# Exploring a nanobody interface on D,D-heptose 1,7-bisphosphate phosphatase

Let's begin with the surface our nanobody covers on its target, D,D-heptose 1,7-bisphosphate phosphatase. It is a patch of loops and neighboring helices, with prolines, leucines and alanines lying alongside a few polar side chains.

Here is the target: MKEAAVKLLILDRDGVINEDRPDFVKSPDEWLPIPGSLEAVSELSRAGYLLVVATNQSAIGRGIFDMATLNAIHAKLHRSVAESGGHIDAIFFCPHAPDAGCACRKPLPGMVLDIAKRFHVAPADCLMVGDSLRDLQAVSAVGGKPLLVRTGNGAKTEAKGDLPAGTQVFDNLAAVAQWLLHRPHPDAPARDAA

And here is the starting nanobody: QVQLVESGGGLVRTGGSLRLSCAASGSIFSRSIFKWYRQAPGLQREWIATIFPELPNIYASSVEGRFTGSRENEETVYLYLNNLEPEDTAVYYCEVTDVKTSRTYWGQGTQVTVSS

Structure prediction before any mutation:
Amino acid sequence: MKEAAVKLLILDRDGVINEDRPDFVKSPDEWLPIPGSLEAVSELSRAGYLLVVATNQSAIGRGIFDMATLNAIHAKLHRSVAESGGHIDAIFFCPHAPDAGCACRKPLPGMVLDIAKRFHVAPADCLMVGDSLRDLQAVSAVGGKPLLVRTGNGAKTEAKGDLPAGTQVFDNLAAVAQWLLHRPHPDAPARDAA
Amino acid sequence: QVQLVESGGGLVRTGGSLRLSCAASGSIFSRSIFKWYRQAPGLQREWIATIFPELPNIYASSVEGRFTGSRENEETVYLYLNNLEPEDTAVYYCEVTDVKTSRTYWGQGTQVTVSS
Repeated sequence: MKEAAVKLLILDRDGVINEDRPDFVKSPDEWLPIPGSLEAVSELSRAGYLLVVATNQSAIGRGIFDMATLNAIHAKLHRSVAESGGHIDAIFFCPHAPDAGCACRKPLPGMVLDIAKRFHVAPADCLMVGDSLRDLQAVSAVGGKPLLVRTGNGAKTEAKGDLPAGTQVFDNLAAVAQWLLHRPHPDAPARDAA
Repeated sequence: QVQLVESGGGLVRTGGSLRLSCAASGSIFSRSIFKWYRQAPGLQREWIATIFPELPNIYASSVEGRFTGSRENEETVYLYLNNLEPEDTAVYYCEVTDVKTSRTYWGQGTQVTVSS
């Protein structure tokens, strides 16, 4: 009688949903969707995926901006996704500076563990999309599956190598969505219709 | 140069126990994440345990309750393998990640063989 497992996808924010900035995204005006990402979020949301963001936001701990600013950026994220017909189920963030010694800043898995607990998913069943090595390491550390996109820093991340075992690589979030929704062989590259 | 060495493997009968160790030399990490994997012949490498600096250890369901990890320091961890079964036969590898730099290192592996 038990139904199918919960469909949960964990997303990095910068470089996956929106354009990454080397000087941080510091306002809603600087938060700009990557082409195709909002549509991908909408498609996944409509297909019954729980979509949860996990983002390192060290600009807060560094004193560059405050929670009011982060809330305003995330309000734009929510509105933009809603305008595309989807929704984000939760946003988790780590506000700490890199040397603060916290457990939530990726590559440590604190946010992934909190998400897994909140949504009642075993940590090893988590899927996480990221553009940097830290994203992939955070989910890999709990036995989950890392999904690398080439947007943001992802092409550089792929080129440097040393990706966690089992990492699957995609051009962008739209490609991840197509893979999840059509679920061909997990280890196979994207295929043309024969 | 970081050298990561697994040891403690060997031949053991079903129901037996082993203690594996994994030690990094040539570097001192500020904080580290150790992962244990295993690989049986012809199969893909399987994650089995992660040992964190400040969080409880996490185990794959296939080994939970039988295997226990412990941390000595940022460079050395152990994996206690209890109630071993023939299906646990594999080469066991560890991986360490330096939390600060995200650099990772693998060991050469240590063979565990469980006879019936």

Nothing you will see was made or tested: every structure and binding effect is a computed prediction. Residues are numbered sequentially along each chain, without an antibody numbering scheme. We build each mutant on the current lead, the best design so far, and compare the two.

## Phenylalanine 29 to histidine

We start in the binder's CDR1, changing phenylalanine 29 to histidine. Phe29 makes no lasting contact with the target.

The mutant's predicted binding is judged far worse, so we set it aside. No reliable bound arrangement emerges, and contacts cannot explain the loss. Perhaps the phenylalanine supports the loop's shape from within.

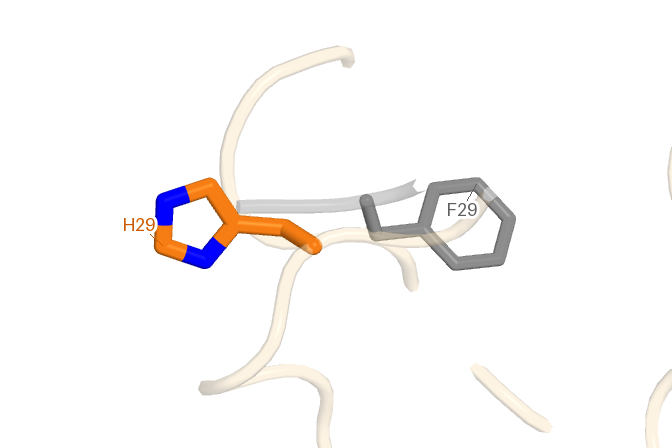
Phenylalanine 29 to histidine, with the old side chain gray and the new one orange; target residues, blue in these close-ups, are too distant to appear here. Dashes in these pictures mark polar contacts in a single prediction; the discussion ignores those that don't recur across predictions.

## Valine 99 to tryptophan

Now we go to CDR3 and change valine 99 to tryptophan. The valine rests against the target's Pro107 and Leu108.

In terms of predicted binding, this mutation makes the binder far inferior to the current lead. Again the complex cannot be modeled with confidence; a plausible guess is that the indole is too big for a space that suits valine.

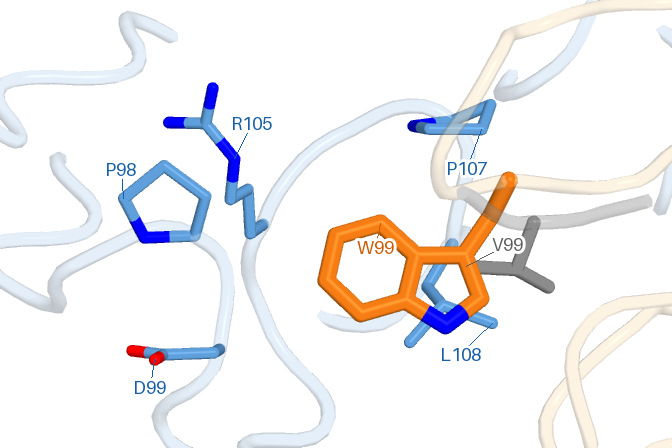
Valine 99 to tryptophan, with target residues Pro98, Asp99, Arg105, Pro107 and Leu108.

## Threonine 50 to tyrosine

In CDR2, we change threonine 50 to tyrosine. Thr50 touches the target's Ala141 and hydrogen-bonds to its backbone.

The mutation is a large predicted loss for binding, and threonine stays. We have no trustworthy pose to inspect, but tyrosine's hydroxyl sits beyond a bulky ring and probably cannot stand in for threonine's at such close range.

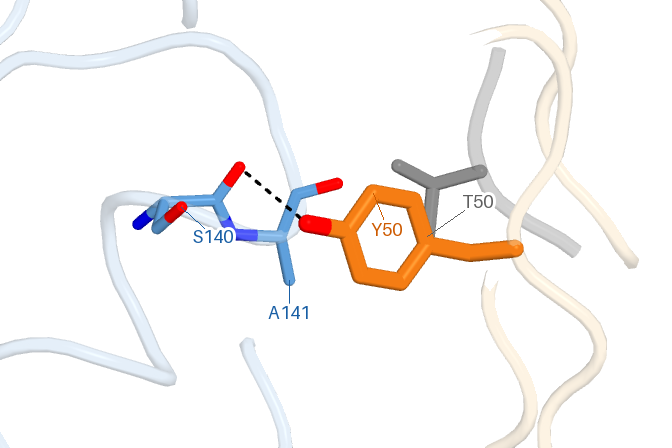
Threonine 50 to tyrosine, beside the target's Ser140 and Ala141.

## Threonine 97 to leucine

Back in CDR3, we change threonine 97 to leucine. This threonine only grazes the target's Gln137.

After the mutation, the binder is predicted to bind tighter, and this becomes the current lead. Leu97 packs against both Pro107 and Gln137 of the target. The longer, nonpolar side chain seems to fill space that threonine leaves open.

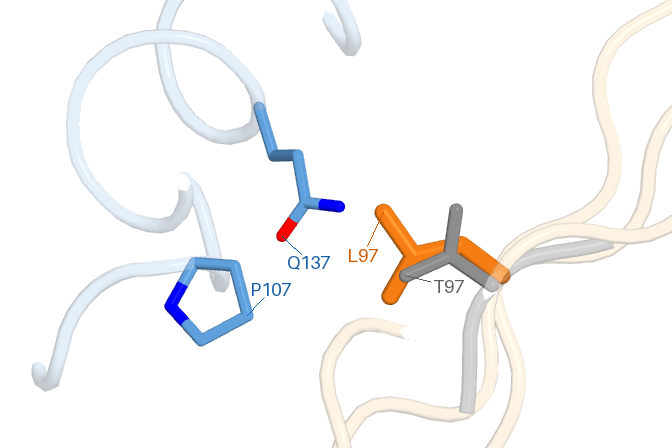
Threonine 97 to leucine, with the target's Pro107 and Gln137.

## Serine 102 to glutamate

Further along CDR3, we change serine 102 to glutamate. The serine hydrogen-bonds to the target's Gln137 through both side chain and backbone.

When this mutant is modeled, the complex is stabilized, so we carry Glu102 forward. It keeps the backbone bond to Gln137, lies against the target's Arg134 and forms a salt bridge with it. The binder's Val99 and Lys100 lose their backbone bonds to that arginine, but the charge pairing apparently outweighs the cost.

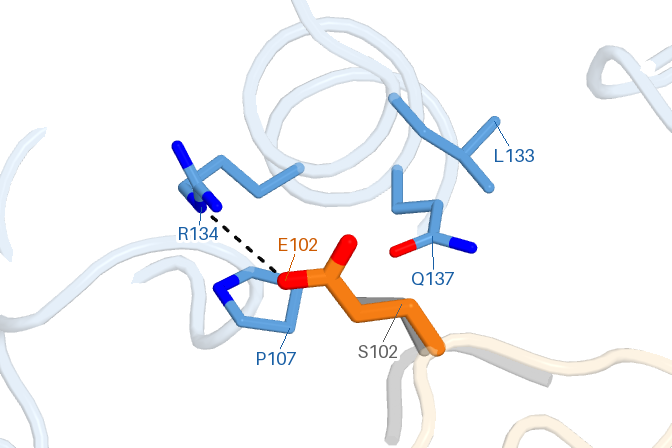
Serine 102 to glutamate, with the target's Pro107, Leu133, Arg134 and Gln137.

## Arginine 31 to tyrosine

In CDR1, we change arginine 31 to tyrosine. Arg31 hydrogen-bonds to the backbone of the target's Cys102.

Against the current lead, predicted binding comes out far worse, and we keep arginine. Tyr31 leans on the target's Leu108 instead, while the binder's Glu102 loses its backbone bond to Gln137. Extra nonpolar contact seems a poor substitute for arginine's hold on the target loop.

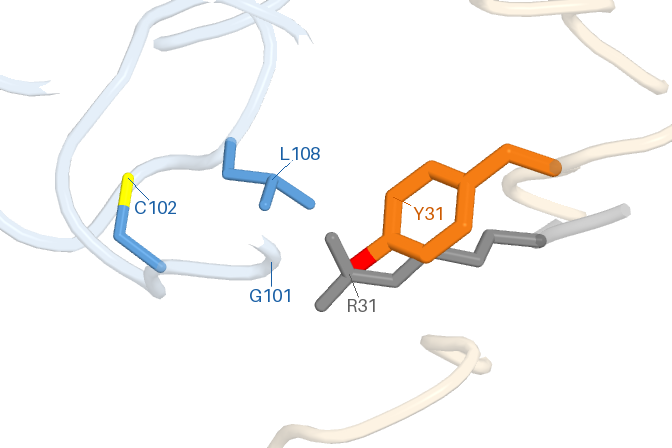
Arginine 31 to tyrosine, with the target's Gly101, Cys102 and Leu108.

## Phenylalanine 52 to leucine

In CDR2, we change phenylalanine 52 to leucine. The ring sits against the target's Pro109 and Ala141.

This is expected to make the binder far superior, and the mutant becomes the current lead. Leu52 itself keeps only the Pro109 contact. But look at the rest of the binder: Arg31 gains a hydrogen bond to the backbone of the target's Gly101, and Ile58 now reaches the target's Leu113. A smaller side chain may let the two surfaces settle together better.

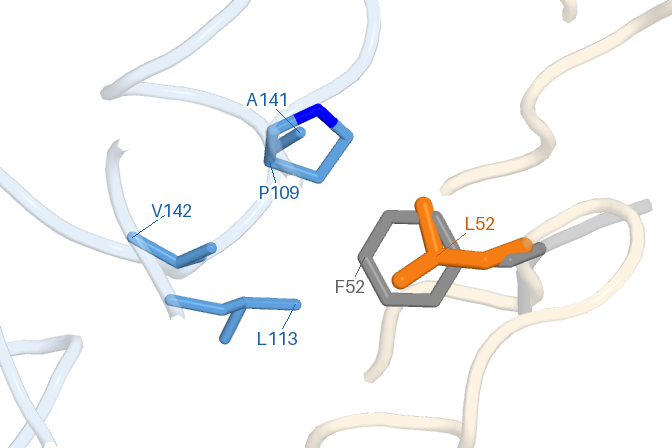
Phenylalanine 52 to leucine, with the target's Pro109, Leu113, Ala141 and Val142.

## Arginine 31 to leucine

We return to CDR1 and change arginine 31 to leucine. The arginine now lies against the target's Gly101 and bonds to the backbone of both Gly101 and Cys102.

The mutation is a predicted loss for binding, so we drop it. Like tyrosine, leucine contacts the target's Leu108 and makes neither bond. Together, the two mutants suggest that this position needs arginine's reach and hydrogen-bond donors.

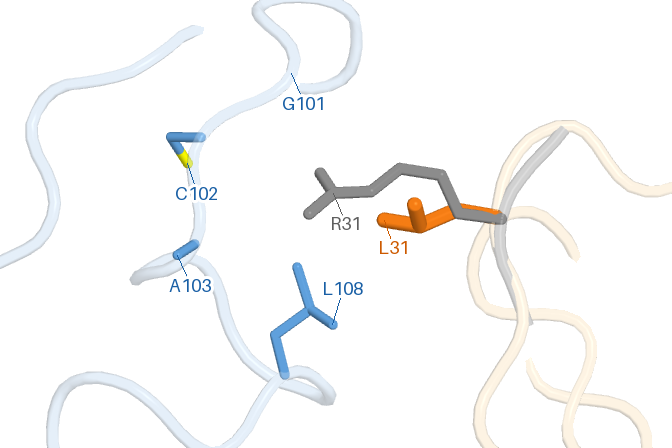
Arginine 31 to leucine, with the target's Gly101, Cys102, Ala103 and Leu108.

## Proline 53 to tyrosine

Next we change proline 53 to tyrosine in CDR2. The proline nestles against the target's Leu108.

The mutant is predicted to bind far more loosely, and proline stays. Tyr53 finds no stable contact, and other binder residues shift. Arg31 trades its Gly101 packing and Cys102 bond for contact with Leu108, Leu55 leaves the target's Ala103, and Ile33 picks up Ala141. Proline's compact, rigid ring probably helps keep the binder seated.

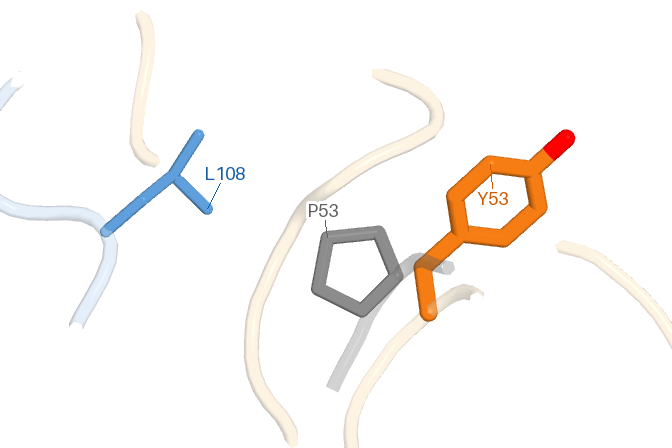
Proline 53 to tyrosine, next to the target's Leu108.

## Glutamate 102 to tyrosine

In CDR3, we change glutamate 102 to tyrosine. The glutamate has its packing and salt bridge with the target's Arg134, plus the backbone bond to Gln137.

In the model, the complex is strongly destabilized, so the current lead stands. Tyr102 retains the backbone bond and spreads across the target's Pro107, Leu133 and Arg134, but forms no salt bridge. Broader contact apparently cannot replace the charge.

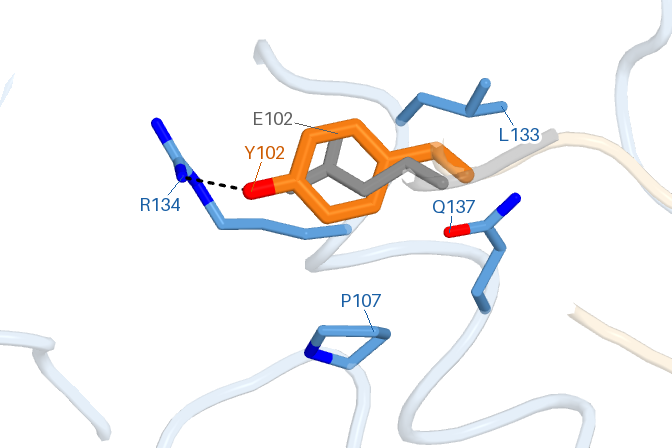
Glutamate 102 to tyrosine, with the target's Pro107, Leu133, Arg134 and Gln137.

## Glutamate 102 to aspartate

Now we change glutamate 102 to aspartate, one carbon shorter. We start from the same contacts with the target's Arg134 and Gln137.

Predicted binding is judged worse, and we keep glutamate. Asp102 preserves the packing and salt bridge with Arg134, but the backbone bond to Gln137 disappears, as does the bond from the binder's Arg31 to Gly101. Length seems to matter along with charge: a shorter acid may have to pull the binder out of place to reach its partner.

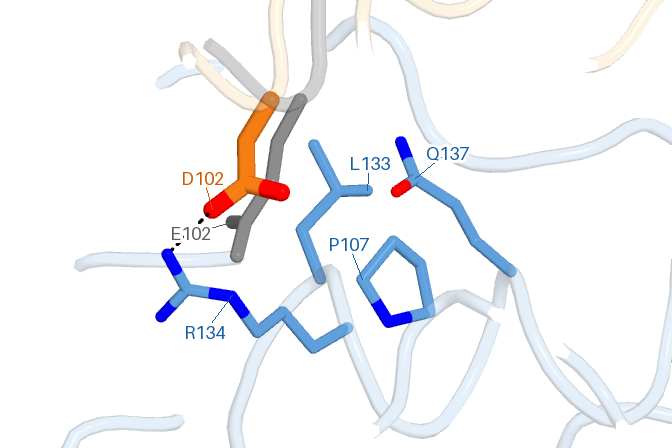
Glutamate 102 to aspartate, with the target's Pro107, Leu133, Arg134 and Gln137.

## Isoleucine 33 to histidine

In CDR1, we change isoleucine 33 to histidine. Ile33 presses against the target's Leu108.

The mutation is expected to leave the binder far inferior to the current lead, so it goes no further. His33 merely brushes the target's Pro107, Leu108 and Ala141. A flat, polar ring is probably a poor match for these nonpolar neighbors.

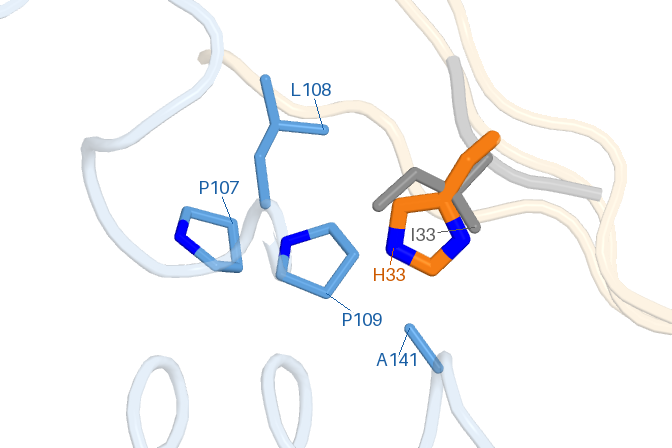
Isoleucine 33 to histidine, with the target's Pro107, Leu108, Pro109 and Ala141.

## Threonine 50 to asparagine

In CDR2, we change threonine 50 to asparagine. Recall that threonine both packs against the target's Ala141 and bonds to its backbone.

This is a large predicted loss for binding, and we discard it. Asn50 bonds to the backbone of both Ser140 and Ala141, but gives up the packing. Elsewhere, the binder's Ile33 gains contact with Ala141 and its Leu55 with Leu113, while Arg31, Trp47 and Ile58 lose their packing with Gly101, Val142 and Leu113, respectively. Taken with the tyrosine mutant, this suggests that threonine's compact shape matters more than an extra hydrogen bond.

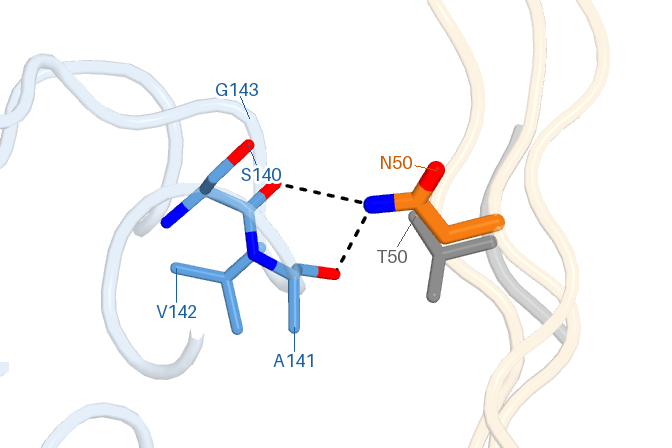
Threonine 50 to asparagine, with the target's Ser140, Ala141, Val142 and Gly143.

## Leucine 55 to tyrosine

Staying in CDR2, we change leucine 55 to tyrosine. The leucine contacts the target's Ala103 and Pro109.

The mutant is predicted to bind more loosely, so leucine remains. Tyr55 keeps Ala103 but exchanges Pro109 for the target's Gly110 and Leu113, and the binder's Arg31 loses its bond to Gly101. The larger ring may nudge the binder out of its preferred fit.

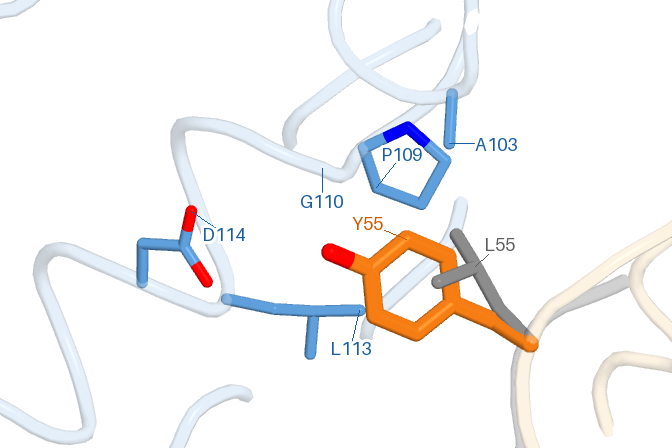
Leucine 55 to tyrosine, with the target's Ala103, Pro109, Gly110, Leu113 and Asp114.

## Isoleucine 58 to serine

Also in CDR2, we change isoleucine 58 to serine. Ile58 lies against the target's Leu113 and Val142.

When modeled, the complex is essentially unaffected, and we keep the current lead. Ser58 still touches Val142 but no longer reaches Leu113, which suggests that this contact contributes little.

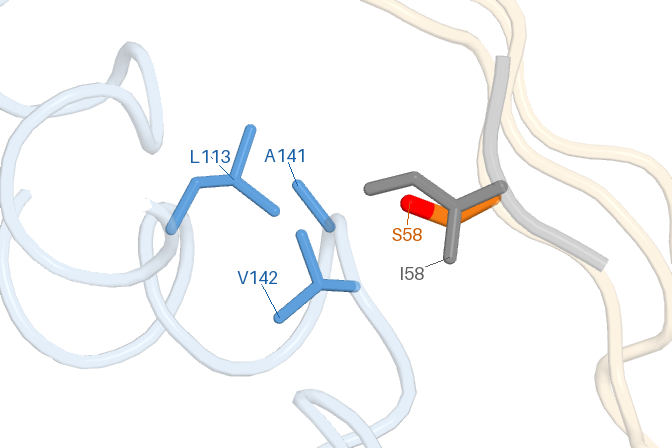
Isoleucine 58 to serine, with the target's Leu113, Ala141 and Val142.

## The resulting design

Our best design carries three mutations: threonine 97 to leucine, serine 102 to glutamate and phenylalanine 52 to leucine. It is predicted to bind far better than the starting nanobody, and its interface is modeled with confidence.

Here is its sequence: QVQLVESGGGLVRTGGSLRLSCAASGSIFSRSIFKWYRQAPGLQREWIATILPELPNIYASSVEGRFTGSRENEETVYLYLNNLEPEDTAVYYCEVLDVKTERTYWGQGTQVTVSS

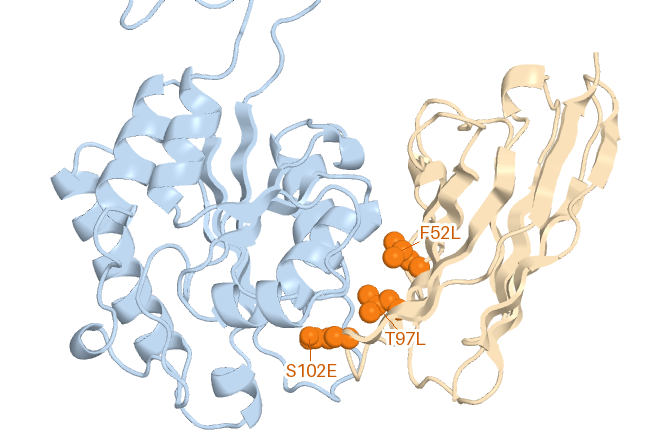
The final complex, with the target pale blue, the binder pale orange and the side chains that differ from the start as orange spheres.

## What this target wants from a binder

The predictions favor modestly sized nonpolar side chains over the target's Pro107, Leu108 and Pro109. The binder's Ile33, Leu52, Pro53, Leu55, Leu97 and Val99 cover that stretch.

Around it, they favor polar groups with the right reach. The binder's Arg31 supplies long hydrogen-bond donors to the backbone of Gly101 and Cys102, its compact Thr50 fits against Ala141, and its Glu102 pairs with Arg134 while keeping a backbone bond to Gln137. The binder's Lys35 and Trp47 also meet the target, at Ser140 and at Val142 and Gly143, though we have not varied them. Position 58 tolerates serine, whereas Phe29 seems worth keeping even without a steady target contact.

Above all, the predictions argue against aromatic rings at the positions where we introduce them, and against gaining a local contact at the expense of the fit across the whole interface.